# Shaping a minibinder for a RelE/ParE family toxin

An aspartate stands out on one helix of the target, a charged side chain beside a patch of leucines and alanines. The target is a bacterial RelE/ParE family toxin from a type II toxin-antitoxin system, and the candidates are a ranked series of variants of an 84-residue minibinder. Every structure and binding outcome here comes from computational prediction rather than measurement.

Target sequence: MQLRWLRRALQNLDAEAAYIAQDSPQSAADFVRHLLASAEMLTQHPQMGRPGRVPGTRELVVTRFPYILPYRVREQNVEILRVFHTSRKWPQRFDK

Starting binder: MSRKAALEEIDLAELFHRKFPPSPRLRRAYELVASLSLEDVVSAEAEVERLFRSARRVFRLLTGVDARPAFRRFRRDFLRELRQ

Mutations always refer to the binder. Each candidate is built on the running best and compared with it, and its mutations carry forward only if it takes that place.

## Helix 4 and the loop before it

Binder Arg57 lies against target Asp14 and forms a salt bridge with it. How does R57K compare with the starting design in predicted affinity?

Result: It falls short. No reliable bound structure emerges, so the lysine's contacts are unknown. Arginine's broad guanidinium group may engage the aspartate better than an amine of the same charge.

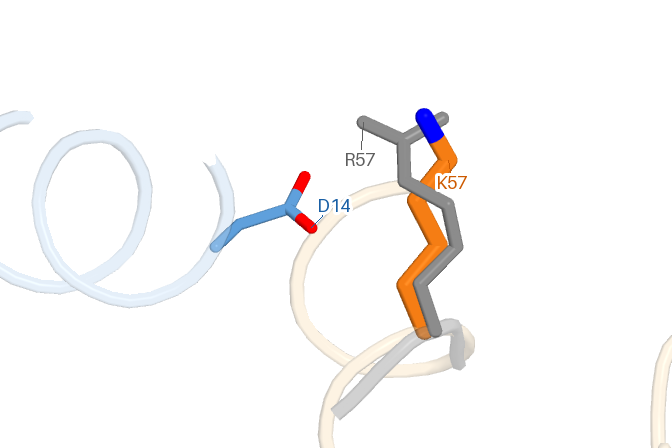
R57K beside target Asp14, with the old side chain gray, the new one orange and the target blue. Only one of the repeated predictions is pictured each time, with dashes for its possible hydrogen bonds; the text counts only contacts that most of the models share.

Binder Val41, in the loop, grazes target Arg7, while Glu47 on helix 4 forms a salt bridge with it. Would V41W+E47W hurt how the binder sticks?

Result: Yes, it is predicted to hurt badly, and the binder's placement becomes uncertain. The lost charge pair or crowding by either tryptophan could be responsible.

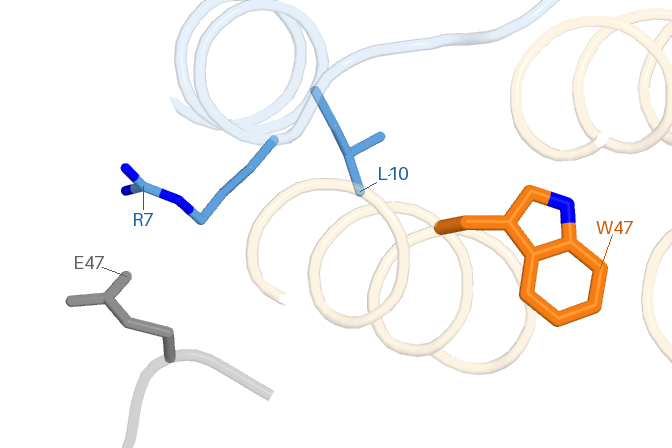
E47W laid onto the earlier design's pose, with target Arg7 and Leu10.

Binder Leu51 rests on target Arg7 and Leu10. Does L51F make the association less stable?

Result: No, the modelled association becomes more stable, and L51F joins the running best. Phenylalanine meets the same residues and probably covers their nonpolar surfaces more fully. Elsewhere, binder Asp40 gains a backbone hydrogen bond to target Arg7 and binder Arg50 reaches target Gln11, while binder Leu62 loses its packing with target Arg33.

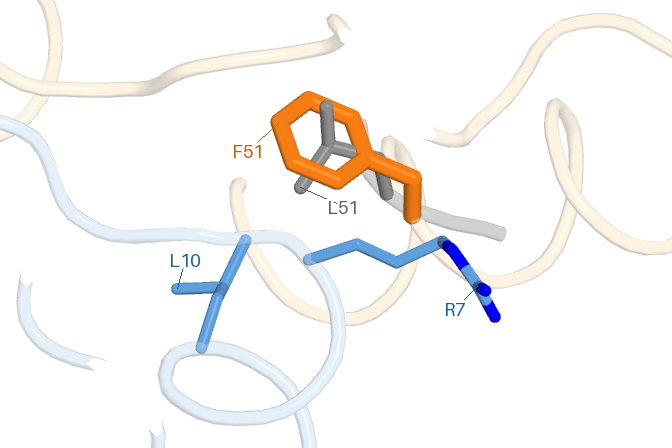
L51F with target Arg7 and Leu10.

## Helix 1 and the interface loop

Binder Glu9, on helix 1, has no lasting contact with the target. Does E9R reduce how well the binder holds on?

Result: No, the predicted hold becomes firmer, and E9R carries forward with L51F. Arg9 has no consistent target partner either, although binder Leu62 gains a backbone hydrogen bond to target Arg33. The contacts at position 9 do not explain the gain.

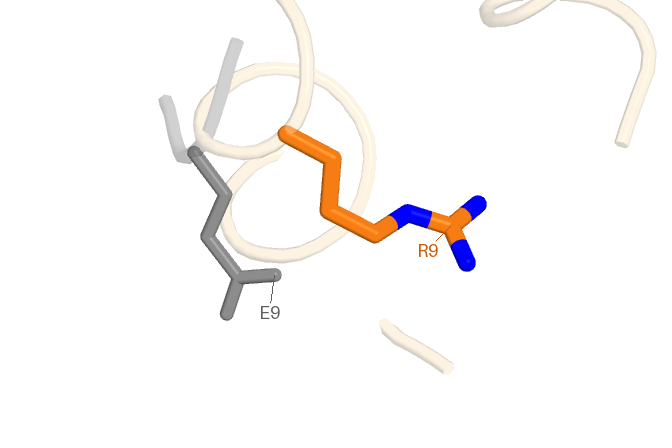
E9R with the old binder laid onto the new pose and no target residue near enough to draw.

In the loop, binder Asp40 nestles against target Leu6 and Arg7, holding the latter through a salt bridge and hydrogen bonds involving the backbone. Could D40N weaken the interaction?

Result: Yes, it is expected to weaken it. Asparagine retains only a backbone hydrogen bond to target Arg7, and a salt bridge gained between binder Glu39 and target Arg74 does not compensate. A negative charge probably suits this spot, where a target helix begins with arginines.

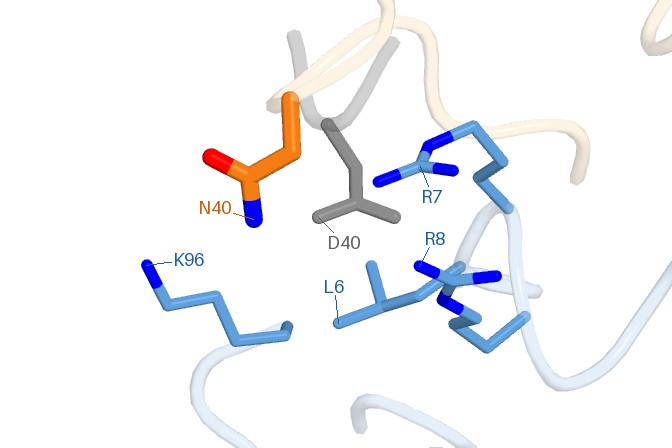
D40N with target Leu6, Arg7, Arg8 and Lys96.

Binder Ala34, on helix 3, makes a backbone hydrogen bond to target Arg4, and binder Asp40 engages target Leu6 and Arg7. How does A34L+D40A compare with the running best?

Result: Its predicted affinity falls far short. Both positions keep a backbone hydrogen bond, but the aspartate's other contacts vanish, and binder Leu61 leaves target Ala28. Losing the carboxylate is a plausible cause, though Leu34 may contribute.

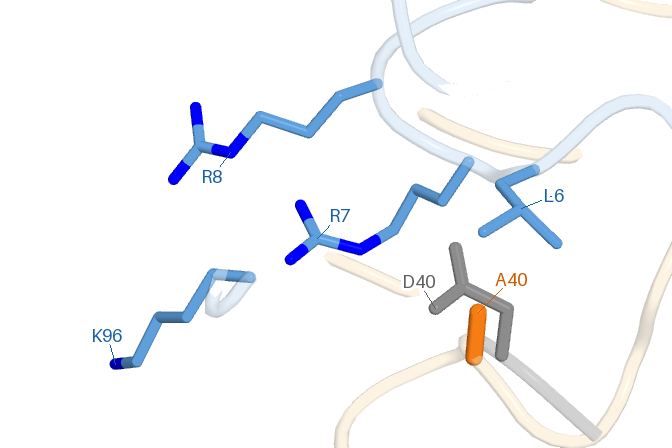
D40A with target Leu6, Arg7, Arg8 and Lys96.

## The middle of helix 4

Binder Ser54 sits against target Leu10 and Asp14, hydrogen bonding to the aspartate. Would S54V hurt binding?

Result: Yes, a large loss is predicted, with no dependable bound structure. Valine lacks the hydroxyl, and its branched side chain may fit poorly so close to the target helix.

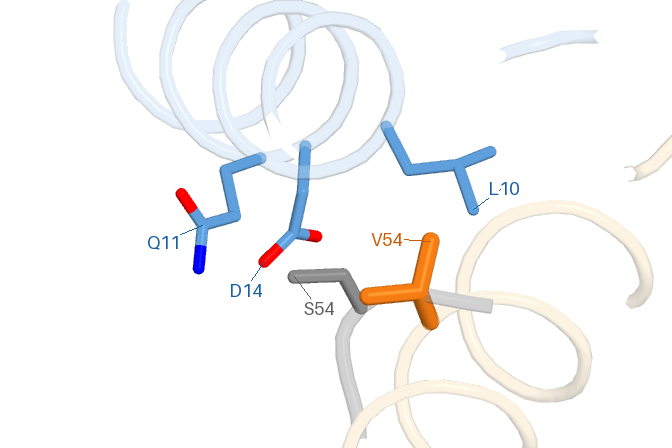
S54V with target Leu10, Gln11 and Asp14.

Binder Arg50 leans on target Gln11. Does R50K make the association less stable?

Result: No, computed stability is about the same, and Arg50 stays. Lysine only brushes target Gln11, which suggests this contact contributes little.

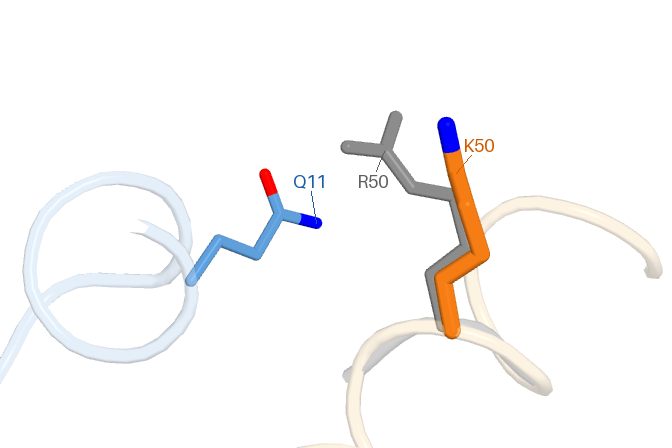
R50K with target Gln11.

S54K puts a long, positive side chain in place of the serine that touches target Leu10 and Asp14. Does it reduce the binder's hold?

Result: Yes, the predicted hold is greatly reduced, and the binder cannot be placed reliably. Lysine could in principle pair with the aspartate, but there is probably too little room for it.

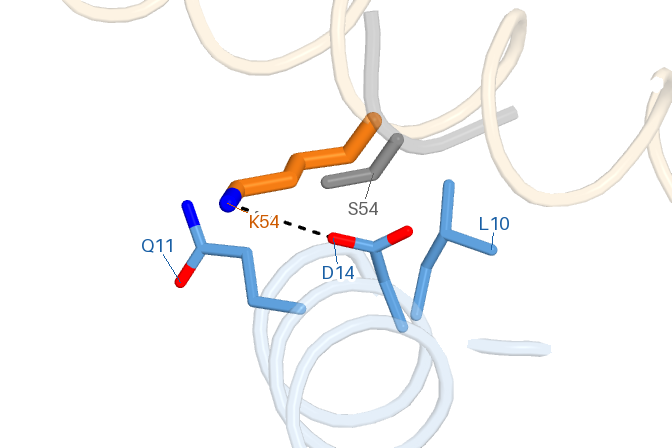
S54K with target Leu10, Gln11 and Asp14.

In the running best, Glu47 only skims target Arg7 and Gln11, and binder Ala55 just reaches target Leu10. Could E47A+A55I weaken the interaction?

Result: Yes, it is expected to weaken it severely, and no trustworthy pose emerges. Such light contacts do not explain so large a loss. Removing a charge near target Arg7 or adding a branched residue to the helix might each matter.

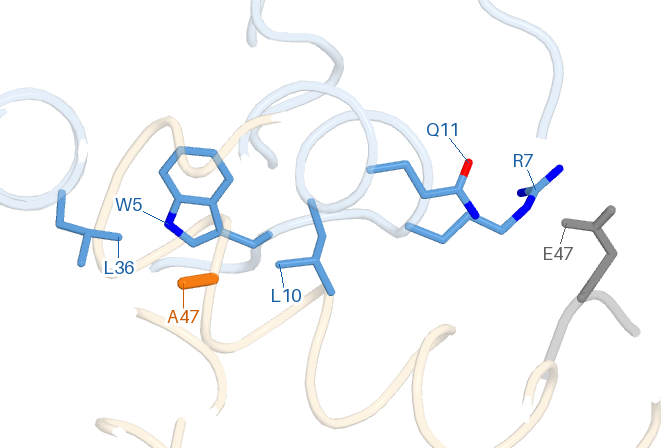
E47A laid onto the earlier design's pose, with target residues including Arg7, Leu10 and Gln11.

## Helix 3, the loop and the far end of helix 4

Binder Ser35 touches Leu3 on a target strand and pairs backbone to backbone with target Trp5. How does S35I compare with the running best?

Result: Its predicted affinity is lower. Isoleucine keeps those contacts and adds packing against target Trp5, while binder Val58 reaches target Leu10. However, binder Leu32 leaves target Leu36, and target Arg33 loses its hydrogen bond with binder Leu62 and lies near the like-charged binder Arg28. The extra bulk may shift helix 3 unfavorably.

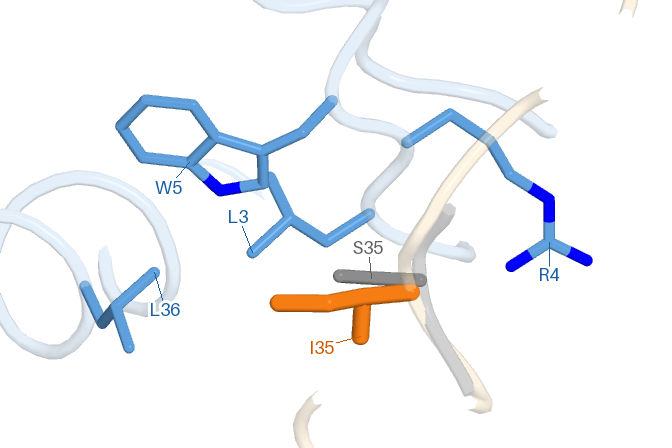
S35I with target Leu3, Arg4, Trp5 and Leu36.

Binder Leu61 touches target Ala28, while binder Leu62 lies against target Val32, Arg33 and Leu36. Would L61M+L62Y hurt how the binder sticks?

Result: No real effect is predicted, and both leucines stay. Met61 adds target Ala17 and Val32, and binder Val58 reaches target Leu10, but Tyr62 gives up target Val32. Gains and losses may cancel.

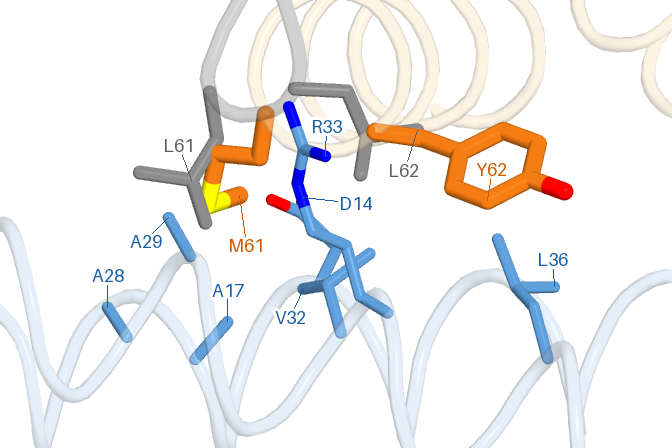
L61M+L62Y with target residues including Ala17, Ala28, Val32, Arg33 and Leu36.

Binder Ala34 contributes a backbone hydrogen bond to target Arg4. Does A34G make the association less stable?

Result: No, modelled stability is about the same, and Ala34 stays. Glycine makes no persistent target contact, so that bond appears dispensable.

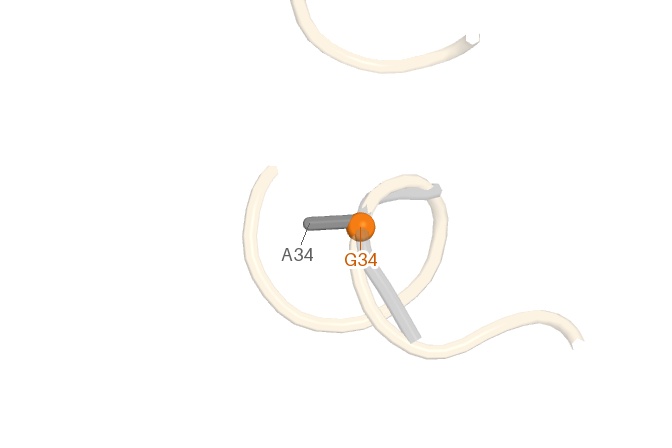
A34G, with no target residue near enough to draw.

Binder Ser37 touches target Arg4 and Leu6 and pairs with the backbone of target Trp5. Binder Val58 meets target Leu13 and Asp14. Does S37T+V58I loosen the binder's hold?

Result: Yes, the predicted hold is reduced. Ile58 adds target Leu10, and binder Leu38 and Leu61 also gain packing. Thr37 keeps the backbone pairing but leaves target Arg4, and binder Asp40 loses a backbone hydrogen bond to target Arg7. A disturbed loop may outweigh the added packing, though neither mutation is tested alone.

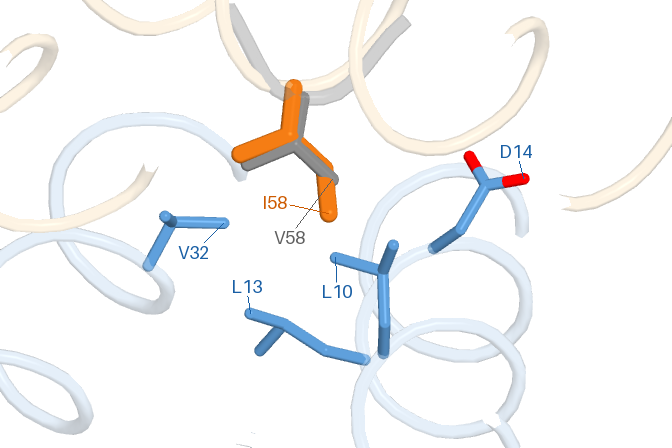
V58I with target Leu10, Leu13, Asp14 and Val32.

Binder Arg28, on helix 3, lies across target Leu36 and Ala37. Could R28K weaken the interaction?

Result: Unlikely; it is predicted to stay similar, and Arg28 remains. Lysine makes only glancing contact with the same residues, suggesting a tolerant edge of the interface.

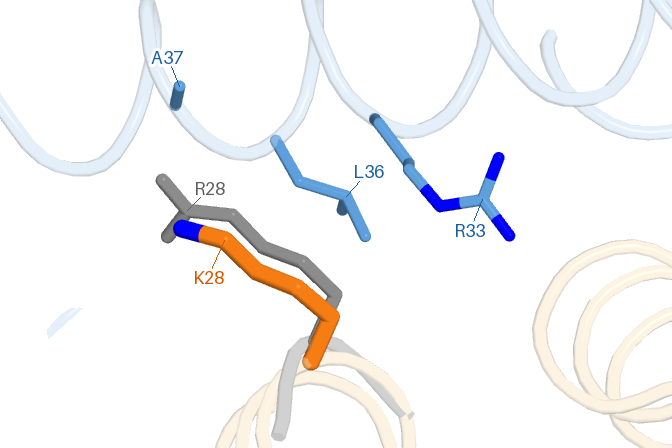
R28K with target Arg33, Leu36 and Ala37.

## Along the target's helices

Binder Ser54 touches target Leu10 and hydrogen bonds to target Asp14, while binder Leu62 covers target Val32, Arg33 and Leu36. How does S54H+L62F compare with the running best?

Result: Its computed affinity falls far short, and the bound arrangement is uncertain. Histidine may crowd position 54, as valine and lysine seem to, but Phe62 could share the blame.

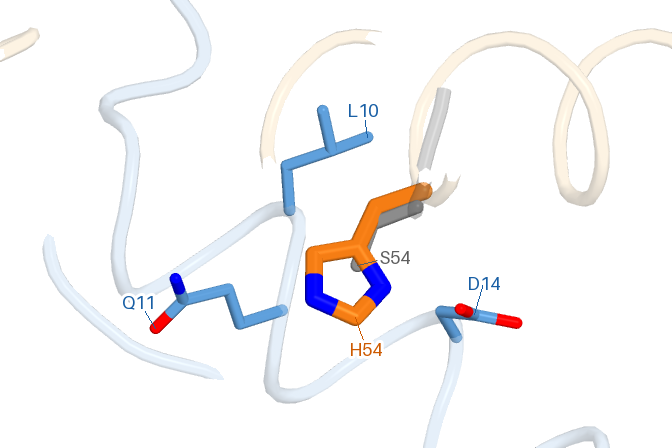
S54H with target Leu10, Gln11 and Asp14.

Binder Asp40 sits against target Leu6 and forms hydrogen bonds and a salt bridge with target Arg7. Would D40I hurt binding?

Result: Yes, it is predicted to hurt. Isoleucine finds no stable contact, and binder Ser37 slips off target Leu6. As with asparagine and alanine, the missing carboxylate is the likely reason.

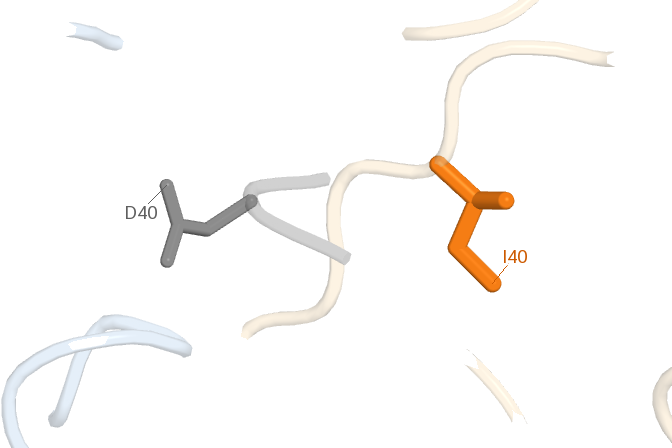
D40I with the old binder laid onto the new pose and no target residue near enough to draw.

Binder Ala55 lightly touches target Leu10, and binder Leu61 rests on target Ala28. Does A55M+L61F make the association less stable?

Result: No, the modelled association becomes far more stable, and this candidate is the new running best. Phe61 spreads over target Ala17, Ala21, Ala28 and Val32, while Met55 still only grazes target Leu10. Binder Glu39 gains salt bridges with target Arg72 and Arg74, and contacts around target Arg33 and Leu36 rearrange, with some lost. The ring probably fills space left by the small alanines, but its contribution cannot be separated from the methionine's.

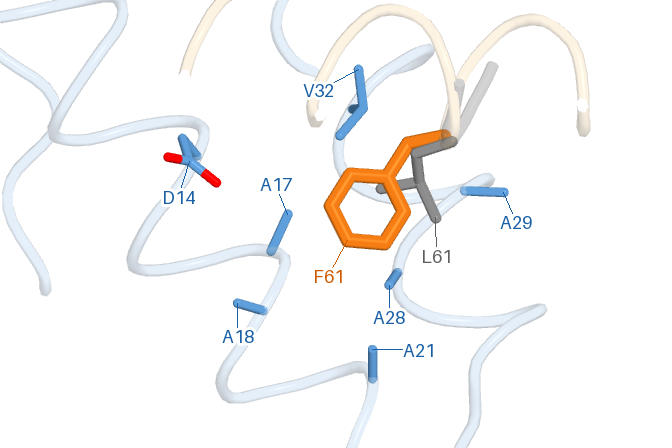
L61F with target residues including Ala17, Ala21, Ala28 and Val32.

## The whole interface

The overall best design carries E9R+L51F+A55M+L61F. It is predicted to bind far better than the start, and its interface is modelled with confidence.

Its sequence: MSRKAALERIDLAELFHRKFPPSPRLRRAYELVASLSLEDVVSAEAEVERFFRSMRRVFRFLTGVDARPAFRRFRRDFLRELRQ

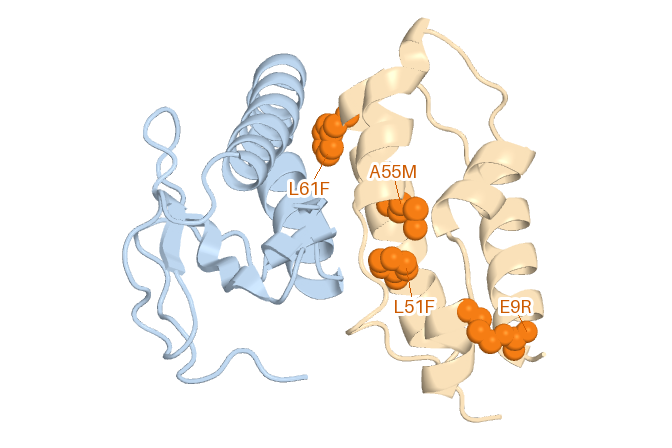
The whole complex, with the target pale blue, the binder pale orange and the side chains of E9R+L51F+A55M+L61F as orange spheres.

On binder helix 4, the predictions favor a polar center flanked by hydrophobic side chains. Target Asp14 is best served by the small hydroxyl-bearing Ser54 and by arginine rather than lysine at 57. To one side, binder Phe51 covers target Arg7 and Leu10. To the other, binder Val58, Phe61 and Leu62 cover the nonpolar patch, with Phe61 supported only in combination with Met55.

Along the target strand, the predictions favor serines at binder positions 35 and 37, whose backbones pair with target Trp5. They also favor aspartate at 40, which in the best design hydrogen bonds to the backbone of target Arg7 and Arg8. Binder Arg9 is preferred for unclear reasons, while lysine at 28 or 50 and glycine at 34 make little difference.

The predictions argue against larger side chains at binder position 54, neutral ones at 40 and isoleucine at 35. They also disfavor V41W+E47W, E47A+A55I and S37T+V58I, so keeping Glu47 is prudent, and extra packing seems a poor trade when it costs the loop its polar contacts.